Nanobody substitutions at a helical site on Salinisphaera FliT

The target is the flagellar protein FliT from Salinisphaera, or possibly one domain of it. The site is a helical surface that combines nonpolar, aromatic and charged side chains.

Target sequence: MGHDGDILDRYEMIRDYSRMMQHYARAGDWDRLLELQAAYVGAMEALADAEHKVTLSAGANDRKIDLIGEIRIAEAEVRECLDRRMSELSRDMADSRQRWNAARAYETQGRA

Starting nanobody (VHH) sequence: EVQLVESGGGLVQAGGSLRLSCVASGIFSSLKAMAWYRQPPGNERDWVATIAYNLILYADSVKGRFTVSRDNAKNTLYLQMNSLEPEDTATYYCWDMRRDIWGQGTLVTVSS

Here is the predicted structure of the unmutated complex.
């Protein structure tokens, strides 16, 4: 019961971190997202260390499965937000290069 | 419904200190993932600090001067603000990140 509680508490924390990451990703707060990702990875590593020593009861295992489902949903949205951000940055860089090239071409022809 | 109420704001001279409180009321559990934001007059809300489980983060502009903490027995989130500067003048909001609930804010005015 105590070991079940400790493991489930760790899954709850990871679920909450994943929801926070989801929020920051939606808001475009990439600095907060990156800092939270470090805490998230650390929590996952600590869970793996704690979990290998424990066999959960059937009821606790059902709760764990539910929490993993919530975590995966949040992770999928964070990934989607990051993909959109990377696409936007790639487009912005291409647009900046085009404007720079156009300015150079105009400058060489329009010089008086 | 969960409600957040900030208090402790007021007028303080530069160099002074204030402690803000954010009390959660209604049907709810612990203050596991919370943040402080502030809105300077005529500007957008800026992130100040986050406290979630073992994670504590501060904006660079307040590091070393502000301390966030919570008392789960009282359902209260705190922001201790030291060495206040006129730039800290703002309405301060607490935010429950899991529930996406904001308090109504408490005004802090730092005079020079």
């Amino acid at each position: 019961m105590g070991h079940d509680g400790d493991i489930l508490d760790r899954y709850e924390m990871i679920r909450d971190y994943s929801r926070m990451m989801q929020h920051y990703a939606r808001a475009g707060d990439w600095d907060r997202l990156l800092e939270l990702q470090a805490a998230y990875v650390g929590a996952m590593e600590a869970l793996a260390d704690a979990e290998h020593k424990v066999t959960l009861s059937a009821g606790a295992n059902d709760r764990k499965i539910d929490l993993i489902g919530e975590i995966r949903i949040a992770e999928a949205e964070v990934r989607e937000c990051l993909d959109r951000r990377m696409s936007e940055l790639s487009r912005d860089m291409a647009d900046s290069r085009q404007r720079w090239n156009a300015a150079r071409a105009y400058e060489t022809q329009g010089r008086a | 419904e969960v409600q957040l109420v900030e208090s402790g704001g007021g007028l303080v001279q530069a160099g002074g200190s204030l402690r803000l409180s954010c009390v959660a009321s209604g049907i709810f559990s612990s203050l596991k993932a919370m943040a402080w934001y502030r809105q300077p007059p005529g500007n957008e809300r800026d992130w100040v600090a986050t406290i979630a489980y073992n994670l504590i983060l501060y904006a660079d502009s307040v590091k070393g001067r502000f301390t966030v903490s919570r008392d789960n027995a009282k359902n209260t989130l705190y922001l201790q603000m030291n060495s206040l500067e006129p730039e800290d003048t703002a309405t301060y909001y607490c935010w429950d990140m899991r529930r996406d609930i904001w308090g109504q804010g408490t005004l802090v005015t730092v005079s020079s």

Residues are numbered sequentially along each chain, not by an antibody scheme. The FliT site comprises Glu12, Met13, Arg15, Asp16, Tyr17, Arg19, Met20, His23 and Tyr24, together with Arg32, Glu35, Leu36 and Ala39. All structures and binding effects described here are computational predictions, still to be tested by experiment. Every substitution is in the nanobody, and each mutant is made from and compared with the template, the best design up to that point.

Tyr53Leu alters a CDR2 residue that lies against target Met13, Asp16 and Tyr17 and hydrogen-bonds to Asp16. The mutant ranks far worse than the starting design. No reliable complex is predicted, so its contacts are unknown, but leucine probably cannot supply the broad ring and distant hydroxyl that tyrosine brings to this patch.

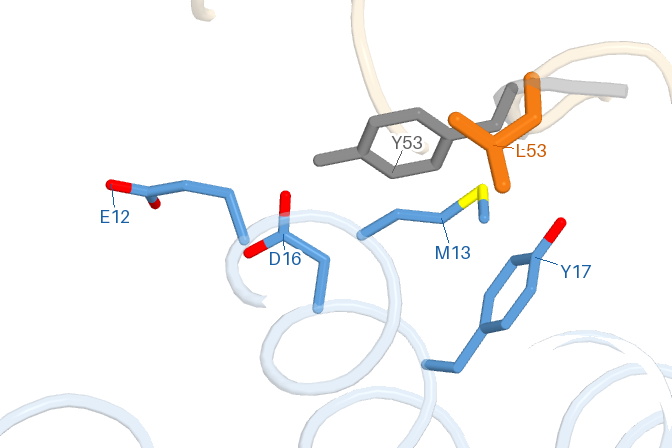
Tyr53Leu laid onto the template's pose, with the old side chain gray, the new one orange, and target Glu12, Met13, Asp16 and Tyr17 blue. These views use one predicted model apiece and draw its polar contacts as dashes; the text goes by what most predictions agree on, which may be fewer bonds.

Tyr53Asn replaces the same ring, and its hydrogen bond to target Asp16, with a short amide. This also ranks far worse and yields no dependable pose. Asparagine can form hydrogen bonds, which suggests that polarity alone is insufficient here.

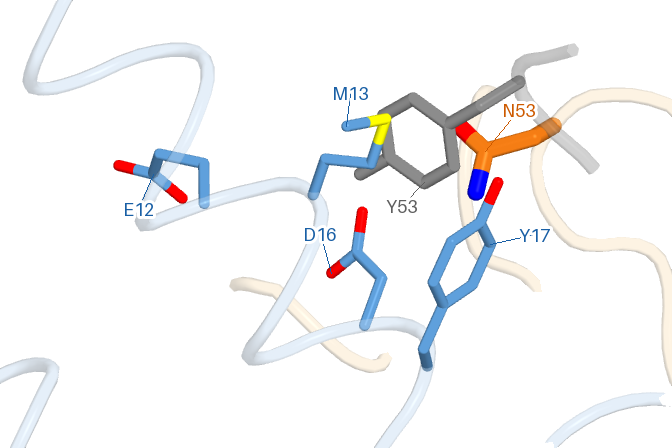
Tyr53Asn beside target Glu12, Met13, Asp16 and Tyr17.

Ala52Glu+Leu55Ile changes CDR2 where Ala52 touches target Met20 and Leu55 rests on target Tyr17 and Ala39. The pair ranks worse, and its placement on FliT is uncertain. A carboxylate may be unwelcome near target Met20 and Asp16, or isoleucine's branching may fit poorly, but the effects cannot be separated.

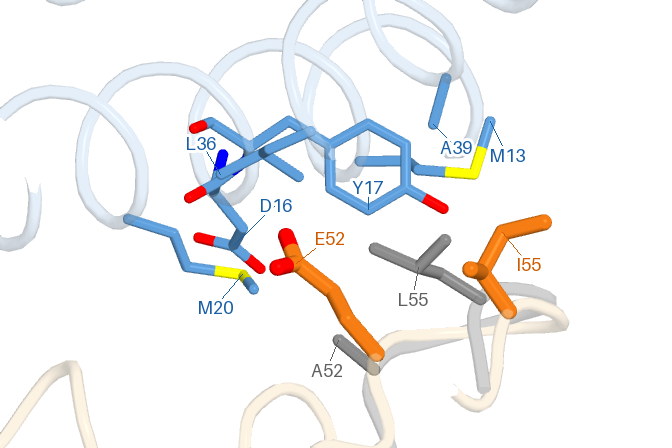
Ala52Glu+Leu55Ile laid onto the template's pose, near target Asp16, Tyr17, Met20, Leu36 and Ala39.

In CDR3, Met97Phe exchanges a flexible side chain that contacts target Met20 and Tyr24 for an aromatic one. It ranks better and becomes the template. Phe97 keeps those partners and adds target His23, while binder Arg98 stops packing against target Asp16. The flat, rigid ring plausibly covers this stretch of helix more fully, although the added contact need not be the cause.

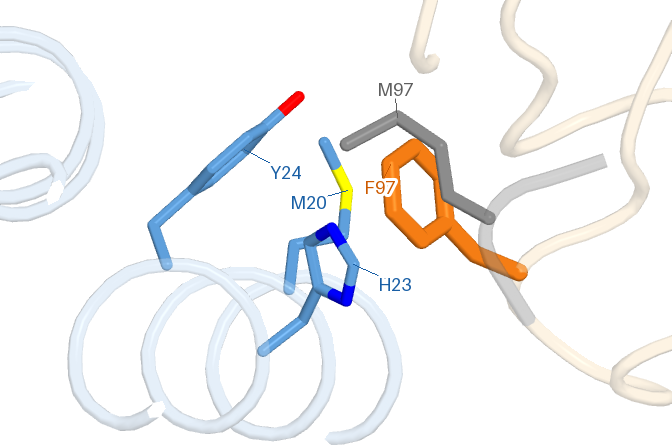
Met97Phe with target Met20, His23 and Tyr24.

Phe97Leu puts a branched aliphatic group in place of the ring lying on target Met20, His23 and Tyr24. The ranking is worse, so Phe97 stays. Leu97 reaches only Met20, and binder Arg98 regains its packing on target Asp16. Hydrophobicity alone appears insufficient, perhaps because leucine has too little reach.

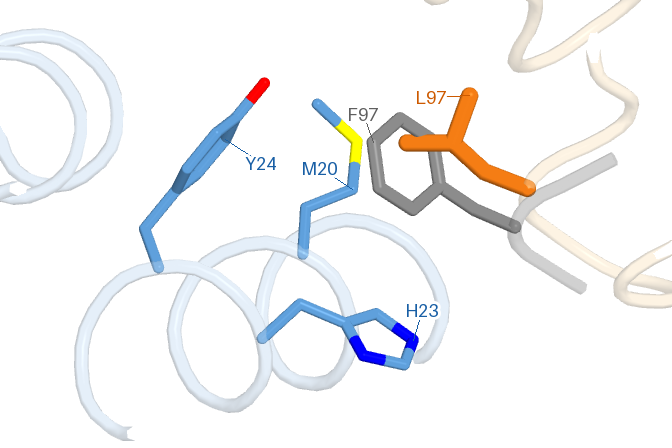
Phe97Leu with target Met20, His23 and Tyr24.

Tyr53Leu recurs on the Phe97 template, again removing the tyrosine that meets target Met13, Asp16 and Tyr17. Once more it ranks far worse, without a trustworthy model of the complex. The change in CDR3 apparently does not make the CDR2 tyrosine dispensable.

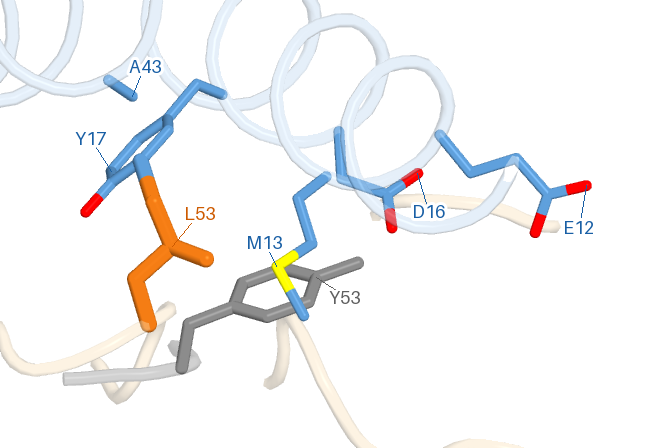
Tyr53Leu near target Glu12, Met13, Asp16, Tyr17 and Ala43.

Arg98Thr removes a CDR3 arginine that forms a salt bridge with target Asp16 but also sits near the positive charge of target Arg15. The mutant ranks about the same, and the template keeps Arg98. Thr98 touches and hydrogen-bonds to Asp16 and makes a backbone hydrogen bond with target Arg19, while binder Lys32 gains a salt bridge to target Glu12. These contacts and the relief of repulsion may offset the lost ion pair.

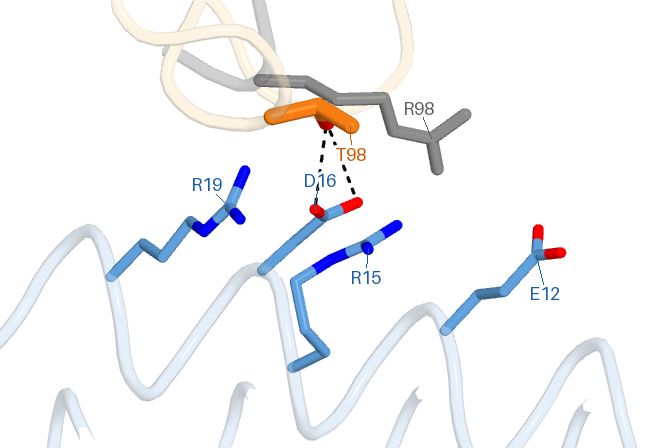
Arg98Thr among target Glu12, Arg15, Asp16 and Arg19.

Ala52Phe enlarges a CDR2 residue that, in this template, touches target Met20 and has a backbone hydrogen bond with target Tyr17. The result ranks worse. Phe52 contacts target Asp16, Tyr17 and Met20, and binder Phe97 reaches target Arg19, but binder Tyr53 loses its packing on Tyr17. The new ring may be gaining surface at its neighbour's expense.

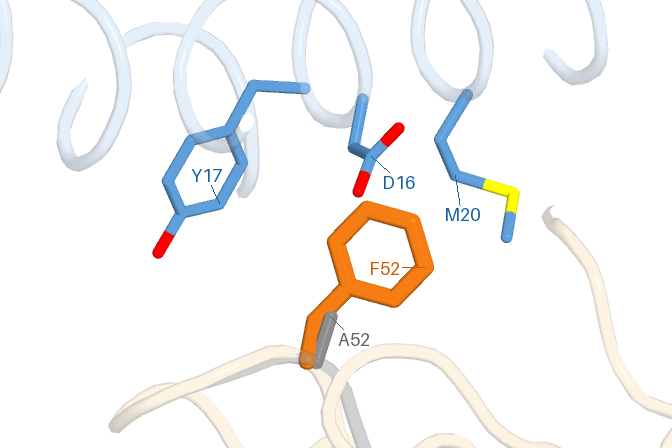
Ala52Phe with target Asp16, Tyr17 and Met20.

Thr50Asp introduces a negative charge at a CDR2 position that hydrogen-bonds to target Tyr24. This mutant ranks better, and Asp50 joins Phe97 in the template. The aspartate preserves the hydrogen bond and also touches target Met20. A compact carboxylate is plausibly a better acceptor for the tyrosine hydroxyl than threonine is.

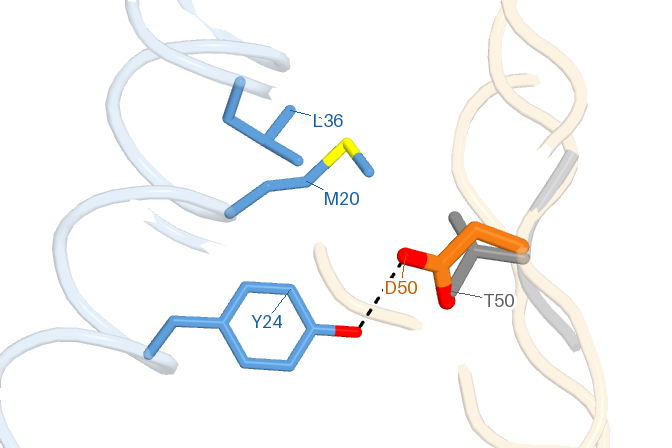
Thr50Asp with target Met20, Tyr24 and Leu36.

Ala52Phe+Tyr53Ala effectively shifts an aromatic ring along CDR2, where Ala52 now touches target Tyr17 and Met20 and Tyr53 covers target Met13, Asp16 and Tyr17. The combination ranks far worse, and no pose can be assigned with confidence. A ring at position 52 seems unable to stand in for Tyr53, though either substitution may contribute to the decline.

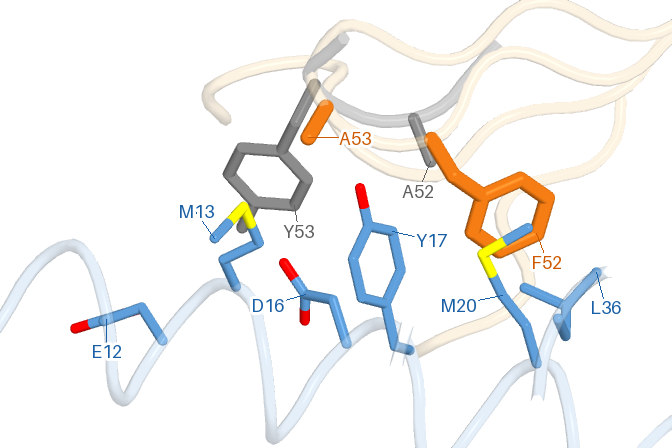
Ala52Phe+Tyr53Ala laid onto the template's pose, near target Met13, Asp16, Tyr17, Met20 and Leu36.

Ala33Val+Ala52Ile adds branched side chains in CDR1, where Ala33 touches target Asp16, and in CDR2, where Ala52 touches target Tyr17 and Met20. Together they rank better, and both are carried forward. Val33 stays on Asp16, while Ile52 lies against target Tyr17 and Leu36. Binder Asp50 gains a salt bridge to target Arg32, binder Leu57 also meets that arginine, and binder Phe97 reaches target Arg19. In exchange, binder Asp50, Leu55 and Phe97 lose their packing on target Met20, Tyr17 and Tyr24, respectively. Moderate added bulk may settle the interface into a better arrangement, but neither substitution can be credited alone.

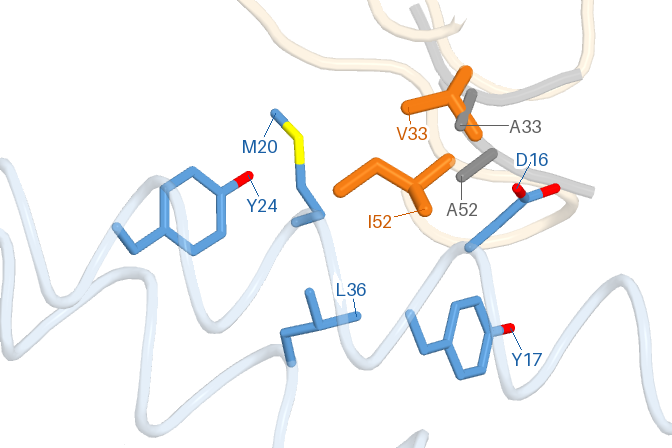
Ala33Val+Ala52Ile with target Asp16, Tyr17, Met20, Tyr24 and Leu36.

Asp50Ser takes away the carboxylate that hydrogen-bonds to target Tyr24 and pairs with target Arg32. Against the new template it ranks far worse. Ser50 keeps the hydrogen bond but cannot form the salt bridge. Binder Val33 picks up target Met20, and binder Tyr53 loses target Tyr17. The missing charge is a likely contributor, since the hydrogen bond survives.

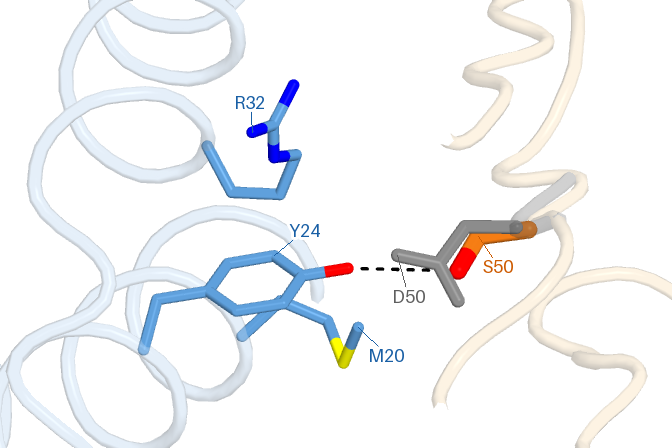
Asp50Ser with target Met20, Tyr24 and Arg32.

Phe97Arg places a long, positively charged side chain where the CDR3 ring contacts target Arg19, Met20 and His23. The ranking is essentially unchanged, and Phe97 is retained. Arg97 touches only Met20, which binder Val33 and Asp50 now also contact. Binder Asp50 loses its salt bridge, binder Trp95 leaves target His23, and binder Asp60 approaches the like-charged target Asp31. These mostly unfavorable changes do not explain the even result.

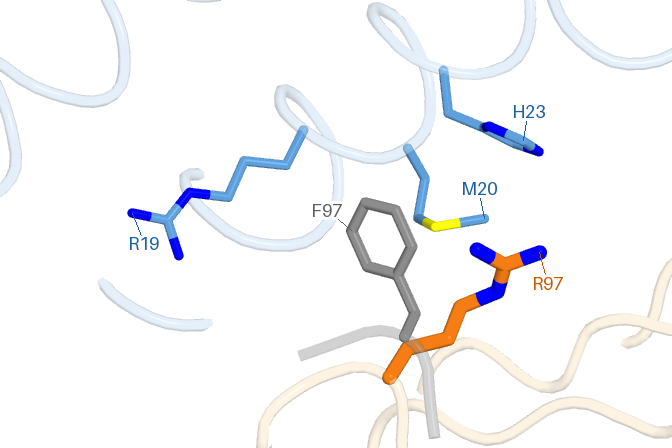
Phe97Arg with target Arg19, Met20 and His23.

Asp50Glu lengthens the acidic side chain that engages target Tyr24 and Arg32 by a methylene group. It ranks worse. Glu50 keeps the hydrogen bond and the salt bridge and even packs against Tyr24, while binder Trp95 loses target His23. With the charge conserved, the likely cost is geometric, as the longer chain may nudge the surrounding interface out of position.

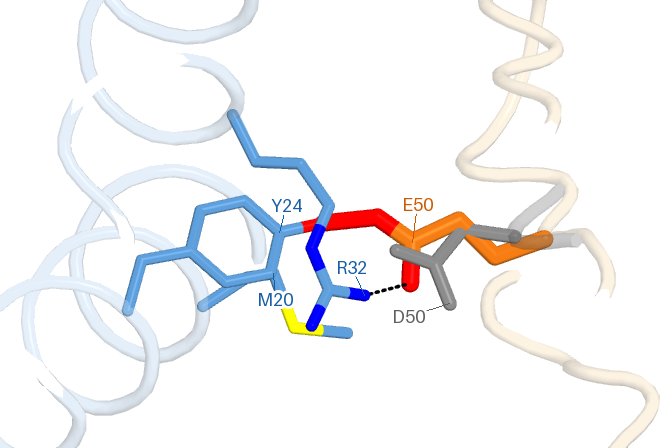
Asp50Glu with target Met20, Tyr24 and Arg32.

Asp50Leu+Leu57Ile replaces the polar partner of target Tyr24 and Arg32 and reshapes the CDR2 leucine resting on target Arg32 and Glu35. The double mutant ranks worse than the template. Leu50 makes nonpolar contact with target Met20, Tyr24 and Leu36, Ile57 keeps only Glu35, and binder Tyr37 takes up a hydrogen bond to Tyr24. Binder Ile52 gains target Asp16, but it and binder Leu55 lose target Leu36, and binder Tyr53 loses target Tyr17. The new packing may compensate only partly for the lost salt bridge, although the share of each substitution is unresolved.

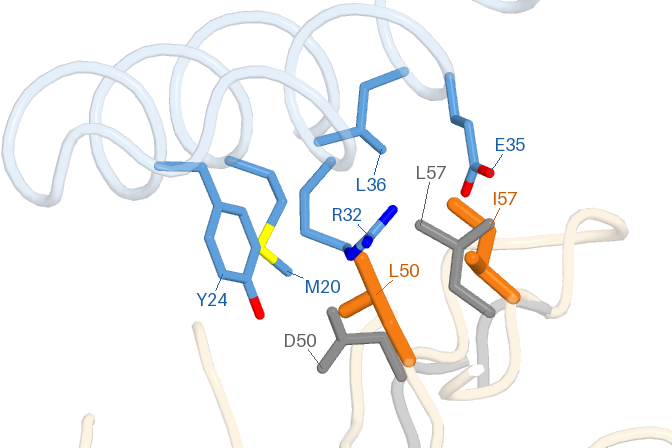
Asp50Leu+Leu57Ile with target Met20, Tyr24, Arg32, Glu35 and Leu36.

Tyr53Asn returns on the current template, in which the tyrosine still spans target Met13, Asp16 and Tyr17. The outcome is a far worse ranking. Asn53 touches Met13 and Asp16 and keeps the hydrogen bond to Asp16, but it misses Tyr17. Binder Leu55 shifts from target Leu36 to Tyr17, and binder Leu57 loses target Arg32. This points to the large aromatic ring as an important part of what tyrosine provides.

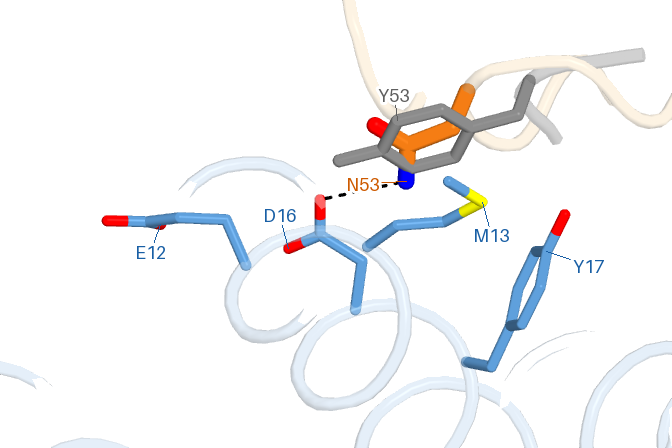
Tyr53Asn with target Glu12, Met13, Asp16 and Tyr17.

Leu57Val shortens the CDR2 side chain lying against target Arg32 and Glu35. The mutant ranks worse. Val57 only grazes Glu35, and binder Tyr53 again parts from target Tyr17. Leucine's length is probably needed to reach the aliphatic portions of these charged target side chains.

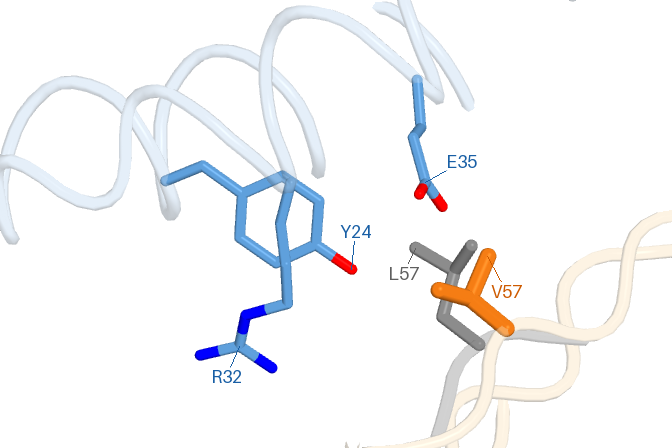
Leu57Val with target Tyr24, Arg32 and Glu35.

Asp50Asn+Tyr53Arg neutralizes the partner of target Tyr24 and Arg32 and puts a positive charge in place of the ring on target Met13, Asp16 and Tyr17. This pair ranks far worse. Asn50 keeps the hydrogen bond to Tyr24 without the salt bridge. Arg53 forms salt bridges with target Asp9 and Asp16 and packs against Met13 and Asp16, but not Tyr17. The new ion pairs apparently fail to make up for what is lost, though the cost cannot be assigned to either substitution.

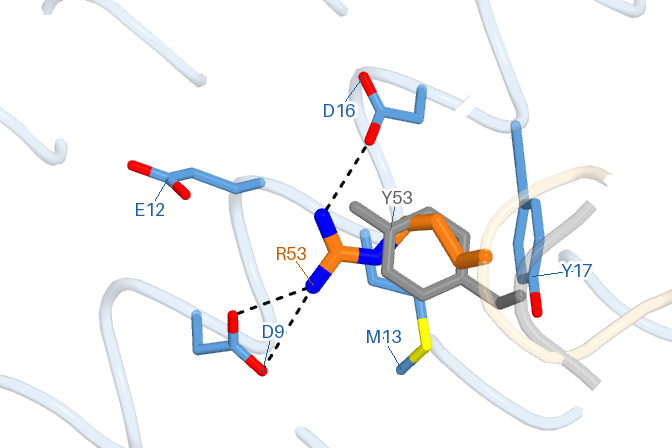
Tyr53Arg with target Asp9, Glu12, Met13, Asp16 and Tyr17.

The best design overall is Ala33Val+Thr50Asp+Ala52Ile+Met97Phe. It ranks far better than the starting nanobody, and its interface is predicted with confidence.

Final sequence: EVQLVESGGGLVQAGGSLRLSCVASGIFSSLKVMAWYRQPPGNERDWVADIIYNLILYADSVKGRFTVSRDNAKNTLYLQMNSLEPEDTATYYCWDFRRDIWGQGTLVTVSS

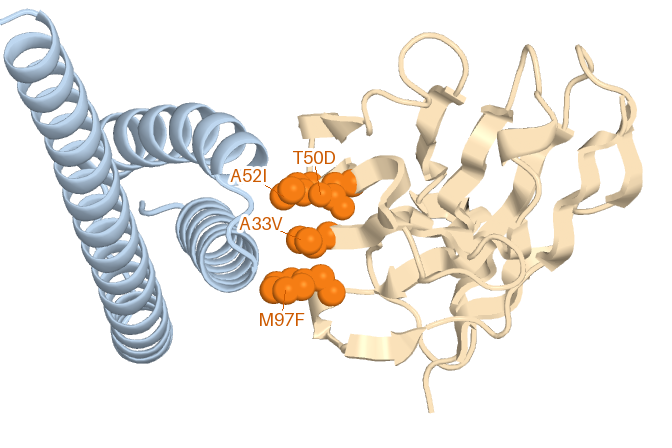
The whole final complex, with the target pale blue, the binder pale orange, and side chains that differ from the start shown as orange spheres.

The predictions favor a binder whose interface is carried largely by CDR2. At position 53 they favor tyrosine, with its ring across target Met13, Asp16 and Tyr17 and a hydrogen bond to Asp16. Every mutant that replaces it ranks far worse, and several other poorer mutants lose its contact with Tyr17. At position 50 they favor aspartate, a short acid that engages target Tyr24 and Arg32. Binder Leu57 supplies the reach to target Arg32 and Glu35, and Val33 and Ile52, tested only together, add moderate branched bulk against target Asp16, Tyr17 and Leu36.

CDR3 appears more tolerant. Phenylalanine at position 97, over target Arg19, Met20 and His23, is preferred to methionine or leucine, although arginine ranks about equally, and position 98 accepts arginine or threonine beside target Asp16. Binder Trp47, Leu55 and Trp95 touch target Arg32, Leu36 and His23, respectively, but no mutant isolates their contributions. The predictions argue against removing Tyr53, neutralizing or lengthening Asp50, shortening Leu57, and placing phenylalanine at position 52, even where the replacement makes new contacts of its own.